Biochemist: The target is a phage protein, with this sequence: MLDLTAINANLYQIKMADGETLTLKRPTQALFESIIKIGELSKNSTDSKVMEQVMEIFCRILNRNTSNKSFTLGELQDDYDFTVALMVIGDYMKYYADEITAKVNFQVAQ

The starting minibinder is: SDEEDLAELEALAELPARQPDMPLSEVVDRVQEVLRREYARGNEGEPSGRRVLILAARVMFEGLARFEERQRRAAAQ

Structural biologist: All the structures and outcomes here are model predictions, untested by experiment.

Biochemist: Round one is S25G/A57R/F67R. In the binder's second helix, S25 touches target K94; in its third, A57 touches target L86, and F67 meets F32 and A97. Is the variant predicted to bind more or less avidly?

Structural biologist: Less avidly, so the starting design remains the incumbent, our best so far. R57 reaches target V50, V54 and the I38 backbone, but G25 loses K94 and R67 loses F32. Putting charges against greasy surfaces may cost something, though the swaps can't be separated.

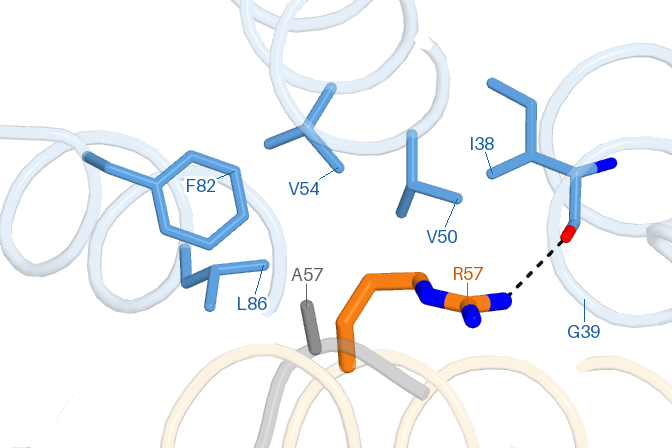
A57R near target I38, V50, V54 and L86, with old side chains gray, new ones orange and target residues blue. Only one of the repeated predictions is pictured each time, with dashes for its possible hydrogen bonds; a bond that most other predictions lack is treated as absent in the text.

Biochemist: Take S25T/Q32L/R58N. S25 touches target K94, Q32 hydrogen-bonds to target M87's backbone, and R58 bonds to target S42 and S45 and pairs with D47. Does the model make this binder stickier?

Structural biologist: No, about equally sticky, and the incumbent stays. T25 keeps K94, L32 lies against target M87 and G90, and N58 bonds only to S42. The lost polar links seem dispensable, or compensated.

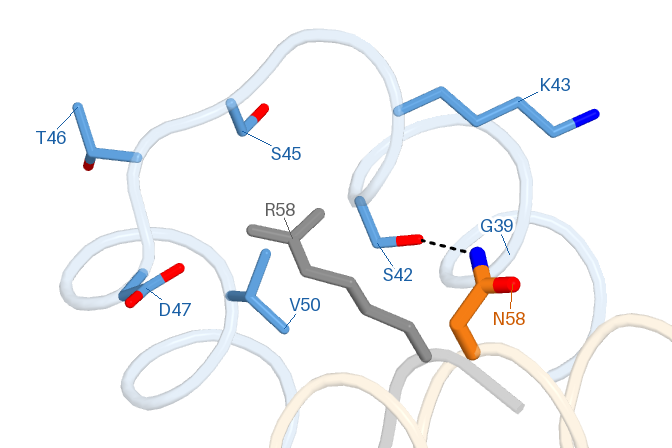
R58N beside target S42, S45 and D47.

Biochemist: Next is M60R/E62D/E68R, in the third helix. M60 rests on target L86, I89 and G90, E62 grazes G39 and K43, and E68 touches F32 and I36. Is predicted binding tighter, looser or the same?

Structural biologist: Far looser, with no reliable bound arrangement. I suspect R60, since burying a charge against that nonpolar patch would be costly, but it isn't tested alone.

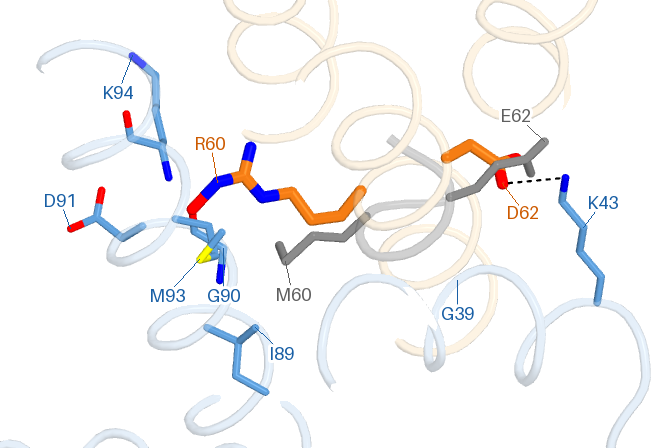
M60R and E62D near target G39, K43, I89 and G90.

Biochemist: Binder Q71 just brushes target I100. Is Q71I good or bad for predicted binding?

Structural biologist: Neither. I71 meets target T101 and V104, while binder E44 loses its contacts with target D81 and F82. Extra hydrophobic contact at this edge apparently brings no net gain.

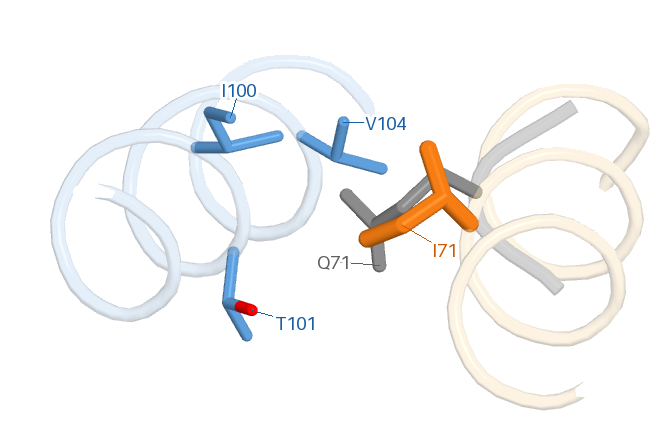
Q71I beside target I100, T101 and V104.

Biochemist: In L35Y/Y39G/R58N, L35 gives up its place on target T83, L86 and M87, Y39 its place on T83 and V84, and R58 its links to S42, S45 and D47. Should I expect a boost in binding?

Structural biologist: No, expect a steep decline; the model can't place the binder with confidence. N58 appears in an earlier neutral variant, so suspicion falls on the others. Tyrosine may crowd position 35, while glycine removes packing and can destabilize a helix.

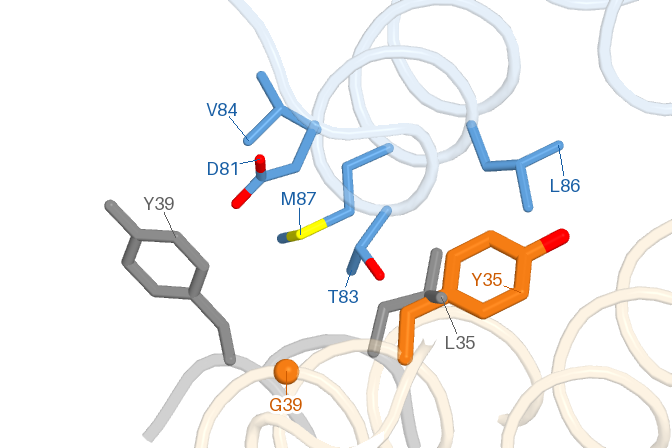
L35Y and Y39G near target T83, V84, L86 and M87.

Biochemist: Binder loop residue E44 hydrogen-bonds to target F82 and T83, but sits near the like-charged D81. Is E44A predicted to bind more or less avidly?

Structural biologist: About equally avidly. A44 makes no lasting contact. Perhaps relief from repulsion balances the lost hydrogen bonds.

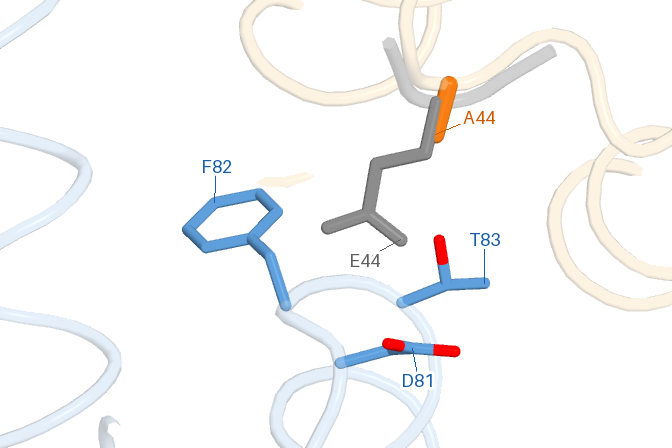
E44A beside target D81, F82 and T83.

Biochemist: Binder A56, in the third helix, only skims target L86. Does A56F make the modelled binder stickier?

Structural biologist: No, much less sticky. F56 finds no stable contact with the target. The contacts don't explain the drop; the ring might disturb the binder's own helix packing.

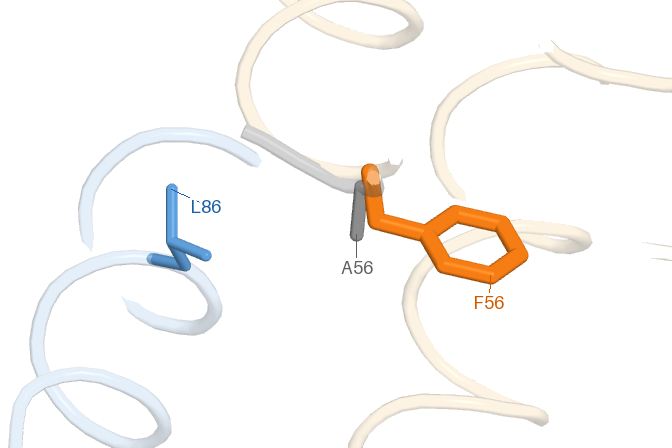
A56F near target L86.

Biochemist: Consider A57V/A65Y/F67M. A57 touches target L86, A65 faces I36 and G39, and F67 meets F32 and A97. What's the computed verdict: tighter, looser or the same?

Structural biologist: The same. V57 adds target V54 and F82, but Y65 only grazes I36 and E40, and M67 drifts off the target. Gains and losses may cancel.

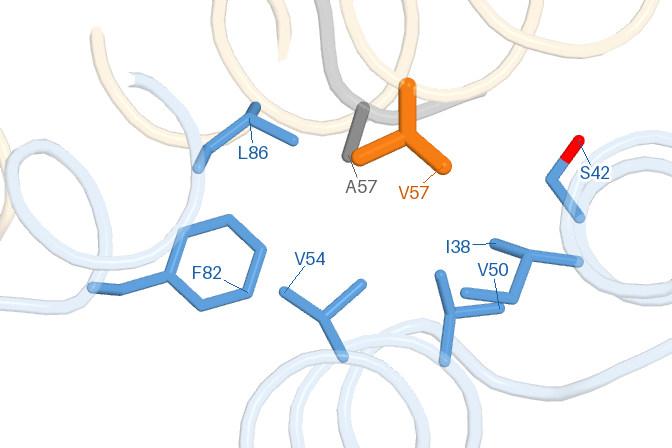
A57V among target V54, F82 and L86.

Biochemist: Now M60Q/F67W/E68R. M60 lies on target L86, I89 and G90, F67 on F32 and A97, and E68 on F32 and I36. Good or bad for predicted binding?

Structural biologist: Good, and this becomes the incumbent. Q60 hydrogen-bonds to target L86's backbone. W67 keeps the phenylalanine's partners, adds I100 and hydrogen-bonds to T101, while R68 forms a salt bridge with target E33. A larger ring and a complementary charge plausibly help, though no swap earns individual credit. R68's presence here also strengthens my suspicion of R60 in round three.

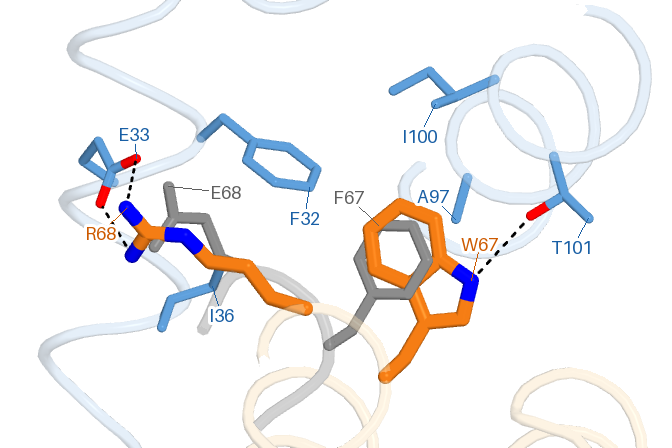
F67W and E68R near target F32, E33, A97, I100 and T101.

Biochemist: Binder E44 still bonds to target F82 and T83 beside the acidic D81. Should I expect E44R to boost binding?

Structural biologist: No, expect a decline. R44 does form a salt bridge with D81, but loses the hydrogen bonds. Alanine loses those too without penalty, so they can't be the whole explanation; the long, positive side chain may suit this loop poorly.

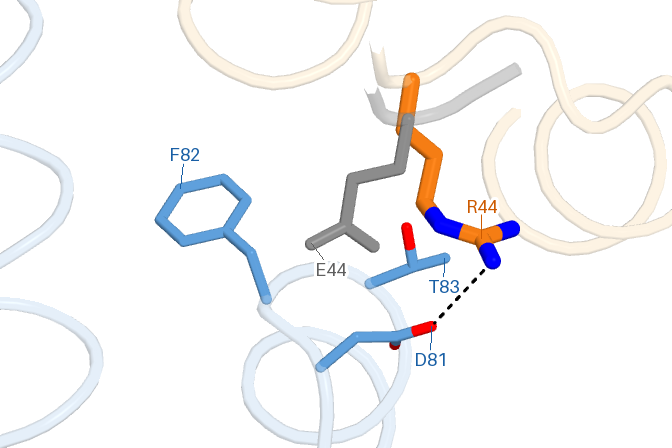
E44R beside target D81, F82 and T83.

Biochemist: Take S25G/D29Q/W67I. S25 touches target K94, D29 forms a salt bridge with it, and W67 spans target F32, A97, I100 and T101. Is predicted binding more or less avid than the incumbent's?

Structural biologist: Less avid. G25 and Q29 hardly reach K94, and I67 only brushes A97. Losing the charge pair, the broad ring or helix stability could each contribute.

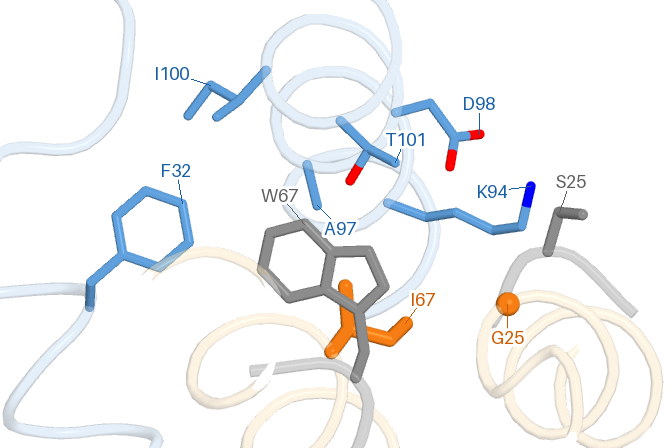
W67I and S25G near target F32, K94, A97 and I100.

Biochemist: Binder Q60 bonds to target L86's backbone and touches G90. Does Q60L make the binder stickier in the model?

Structural biologist: No, about equally sticky. L60 keeps G90 without the hydrogen bond. That bond therefore looks optional, hinting that round nine's gain owes more to W67 or R68.

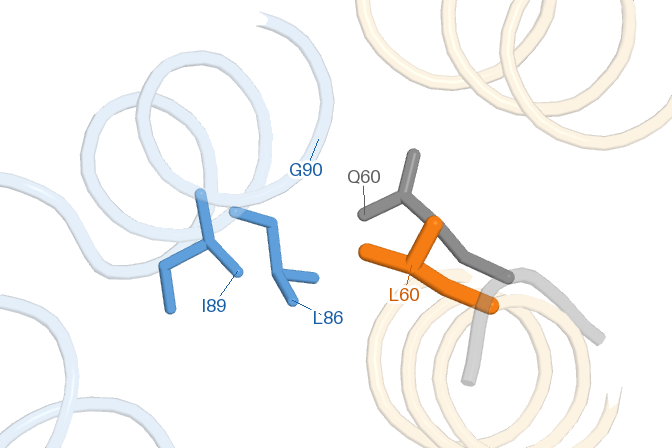
Q60L beside target L86, I89 and G90.

Biochemist: Binder A57 touches only target L86. Give me the predicted verdict on A57W: tighter, looser or the same?

Structural biologist: The same. W57 adds target G39, V54 and I57 and hydrogen-bonds to S42, but binder F61 loses target I38 and V54. The tryptophan seems to take over space its neighbour already uses well.

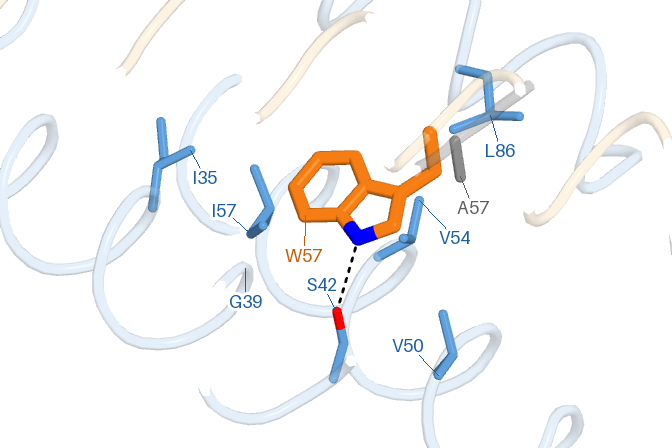
A57W among target G39, S42, V54, I57 and L86.

Biochemist: Next is L24Q/L35A/I54V. L24 grazes target A97, L35 sits on T83, L86 and M87, and I54 meets D47, V50, M51 and F82. Good or bad for modelled binding?

Structural biologist: Very bad, and the binder shifts position. Q24 touches target G90, V54 loses F82, and A35 loses steady contact altogether. Binder S25 and V28 also leave target K94. Position 35 changes in round five's collapse too, so its leucine may be an anchor, though neither round isolates it.

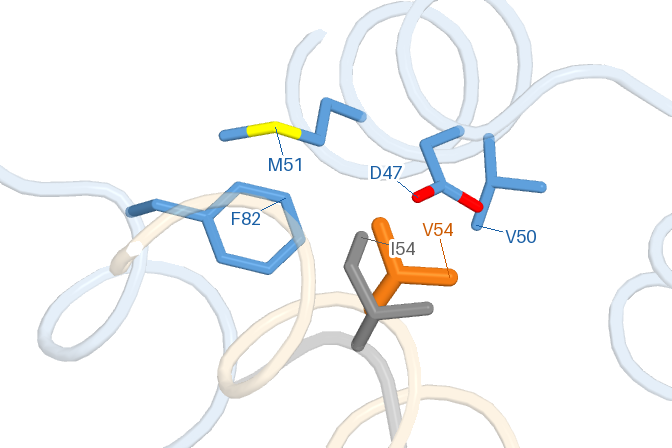
I54V beside target D47, V50, M51 and F82.

Biochemist: Binder L24, in the second helix, has just that faint contact with target A97. Should I expect L24Y to boost binding?

Structural biologist: Yes, a boost is predicted, and this becomes the incumbent. Y24 lies against target K94 and A97. The ring probably covers surface that leucine can't reach, including the greasy stem of the lysine. As a lone swap, it earns the credit.

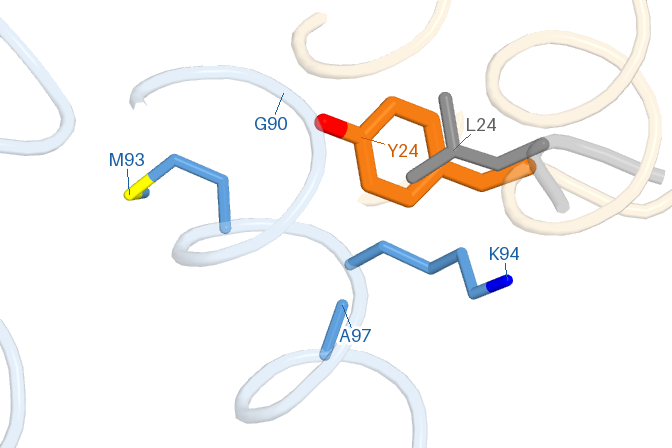
L24Y near target K94 and A97.

Biochemist: Binder Q32 touches target M87 and bonds to its backbone. Is Q32L alone predicted to bind more or less avidly?

Structural biologist: About equally avidly. L32 stays against M87 without the bond, and binder Q60 gains one to target G90's backbone. As in round two, glutamine seems unnecessary here.

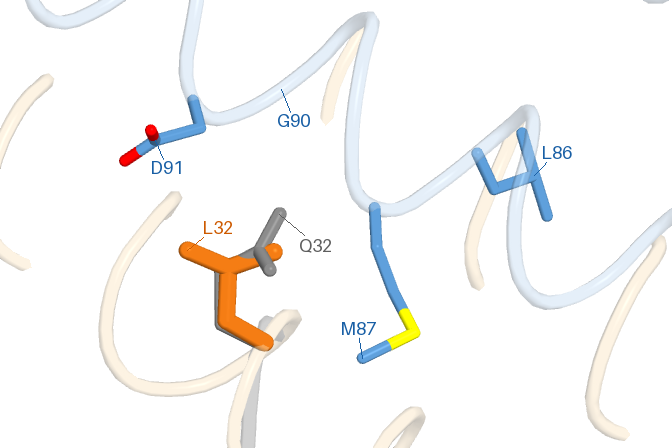
Q32L beside target M87 and G90.

Biochemist: Binder E38, in the second helix, scarcely touches target T83. Does E38Y make the predicted complex stickier?

Structural biologist: No, less sticky. Y38 gets no better grip on T83. Nearby, binder Y39 gains a bond to target D81, while R36 loses target M87 and E44 loses packing with F82. These mixed changes leave the decline unexplained.

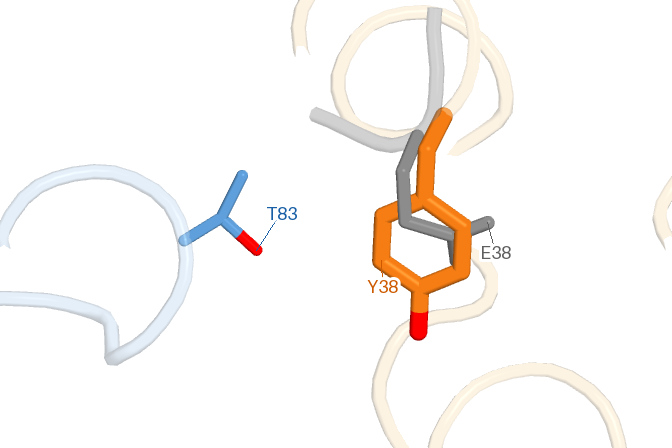
E38Y near target T83.

Biochemist: Binder Y39 rests on target T83 and V84. What's the computed verdict on Y39L: tighter, looser or the same?

Structural biologist: The same. L39 keeps both partners, suggesting that hydrophobic bulk suffices here without a ring or hydroxyl.

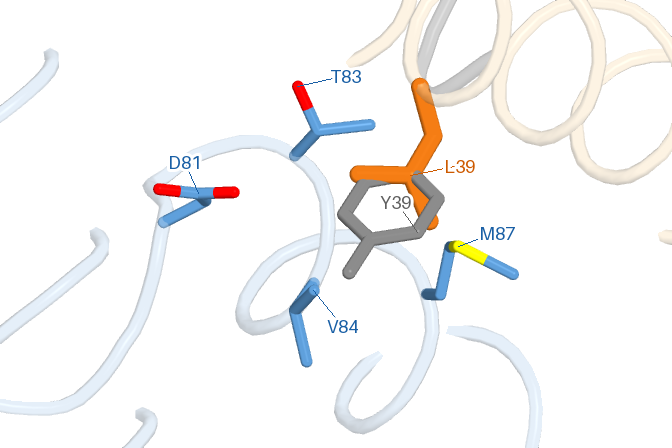
Y39L beside target T83 and V84.

Biochemist: Binder A74, near the end of the third helix, has no lasting target contact. Is A74R good or bad for predicted binding?

Structural biologist: Neither. R74 merely brushes target V104 and N105, probably too peripheral to matter.

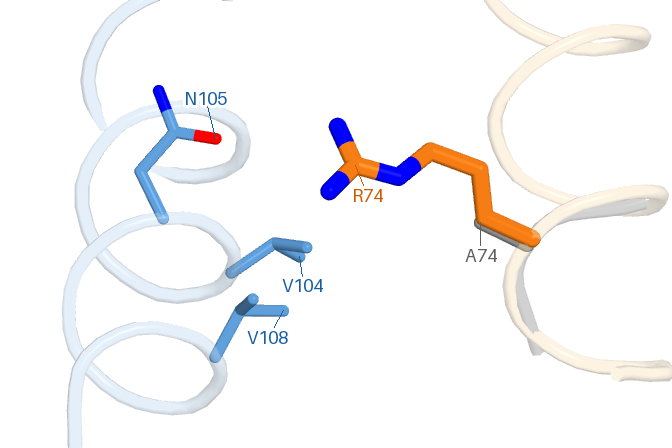
A74R near target V104 and N105.

Biochemist: Which design comes out best overall?

Structural biologist: The one carrying L24Y/M60Q/F67W/E68R, from rounds nine and fifteen. It is predicted to bind far better than the start, with a confidently modelled interface. Its sequence is: SDEEDLAELEALAELPARQPDMPYSEVVDRVQEVLRREYARGNEGEPSGRRVLILAARVQFEGLARWRERQRRAAAQ

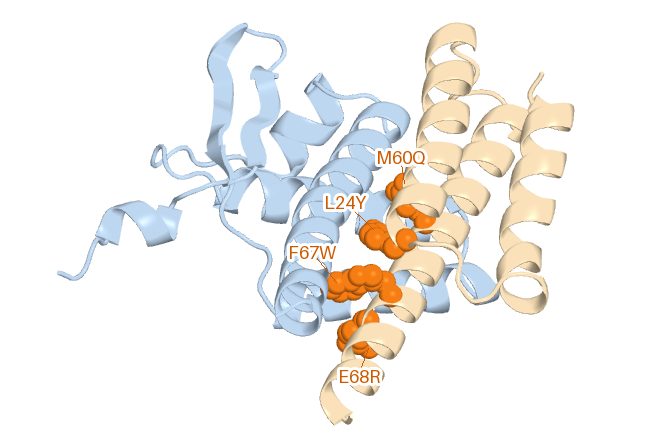
The final complex, with the target pale blue, the binder pale orange and side chains that differ from the start as orange spheres.

Biochemist: So what does this target want from a binder?

Structural biologist: The predictions favor two helices laid across its largely hydrophobic surface. Binder L35 and L53 cover the region around target T83 and L86, while F61 and L64 cover the region around I35. Of these, only L35 is varied, so the others' importance is inferred from contacts.

They also favor aromatic rings where there is surface to cover: Y24 on target K94 and A97 and, less certainly, W67 between F32 and I100. The best design pairs binder D29 with target K94 and R68 with E33, though neither pair is tested alone. Positions 32 and 60 accept glutamine or leucine, 39 accepts tyrosine or leucine, and enlarging 57 or reaching out from 71 or 74 brings no predicted gain.

They disfavor phenylalanine at 56, tyrosine at 38 and arginine at 44. On weaker evidence from combined swaps, avoid arginine at 60, glycine at 25 or 39, and resizing L35. A new contact alone doesn't guarantee better predicted binding; it seems to help when it covers unused surface without displacing a neighbour.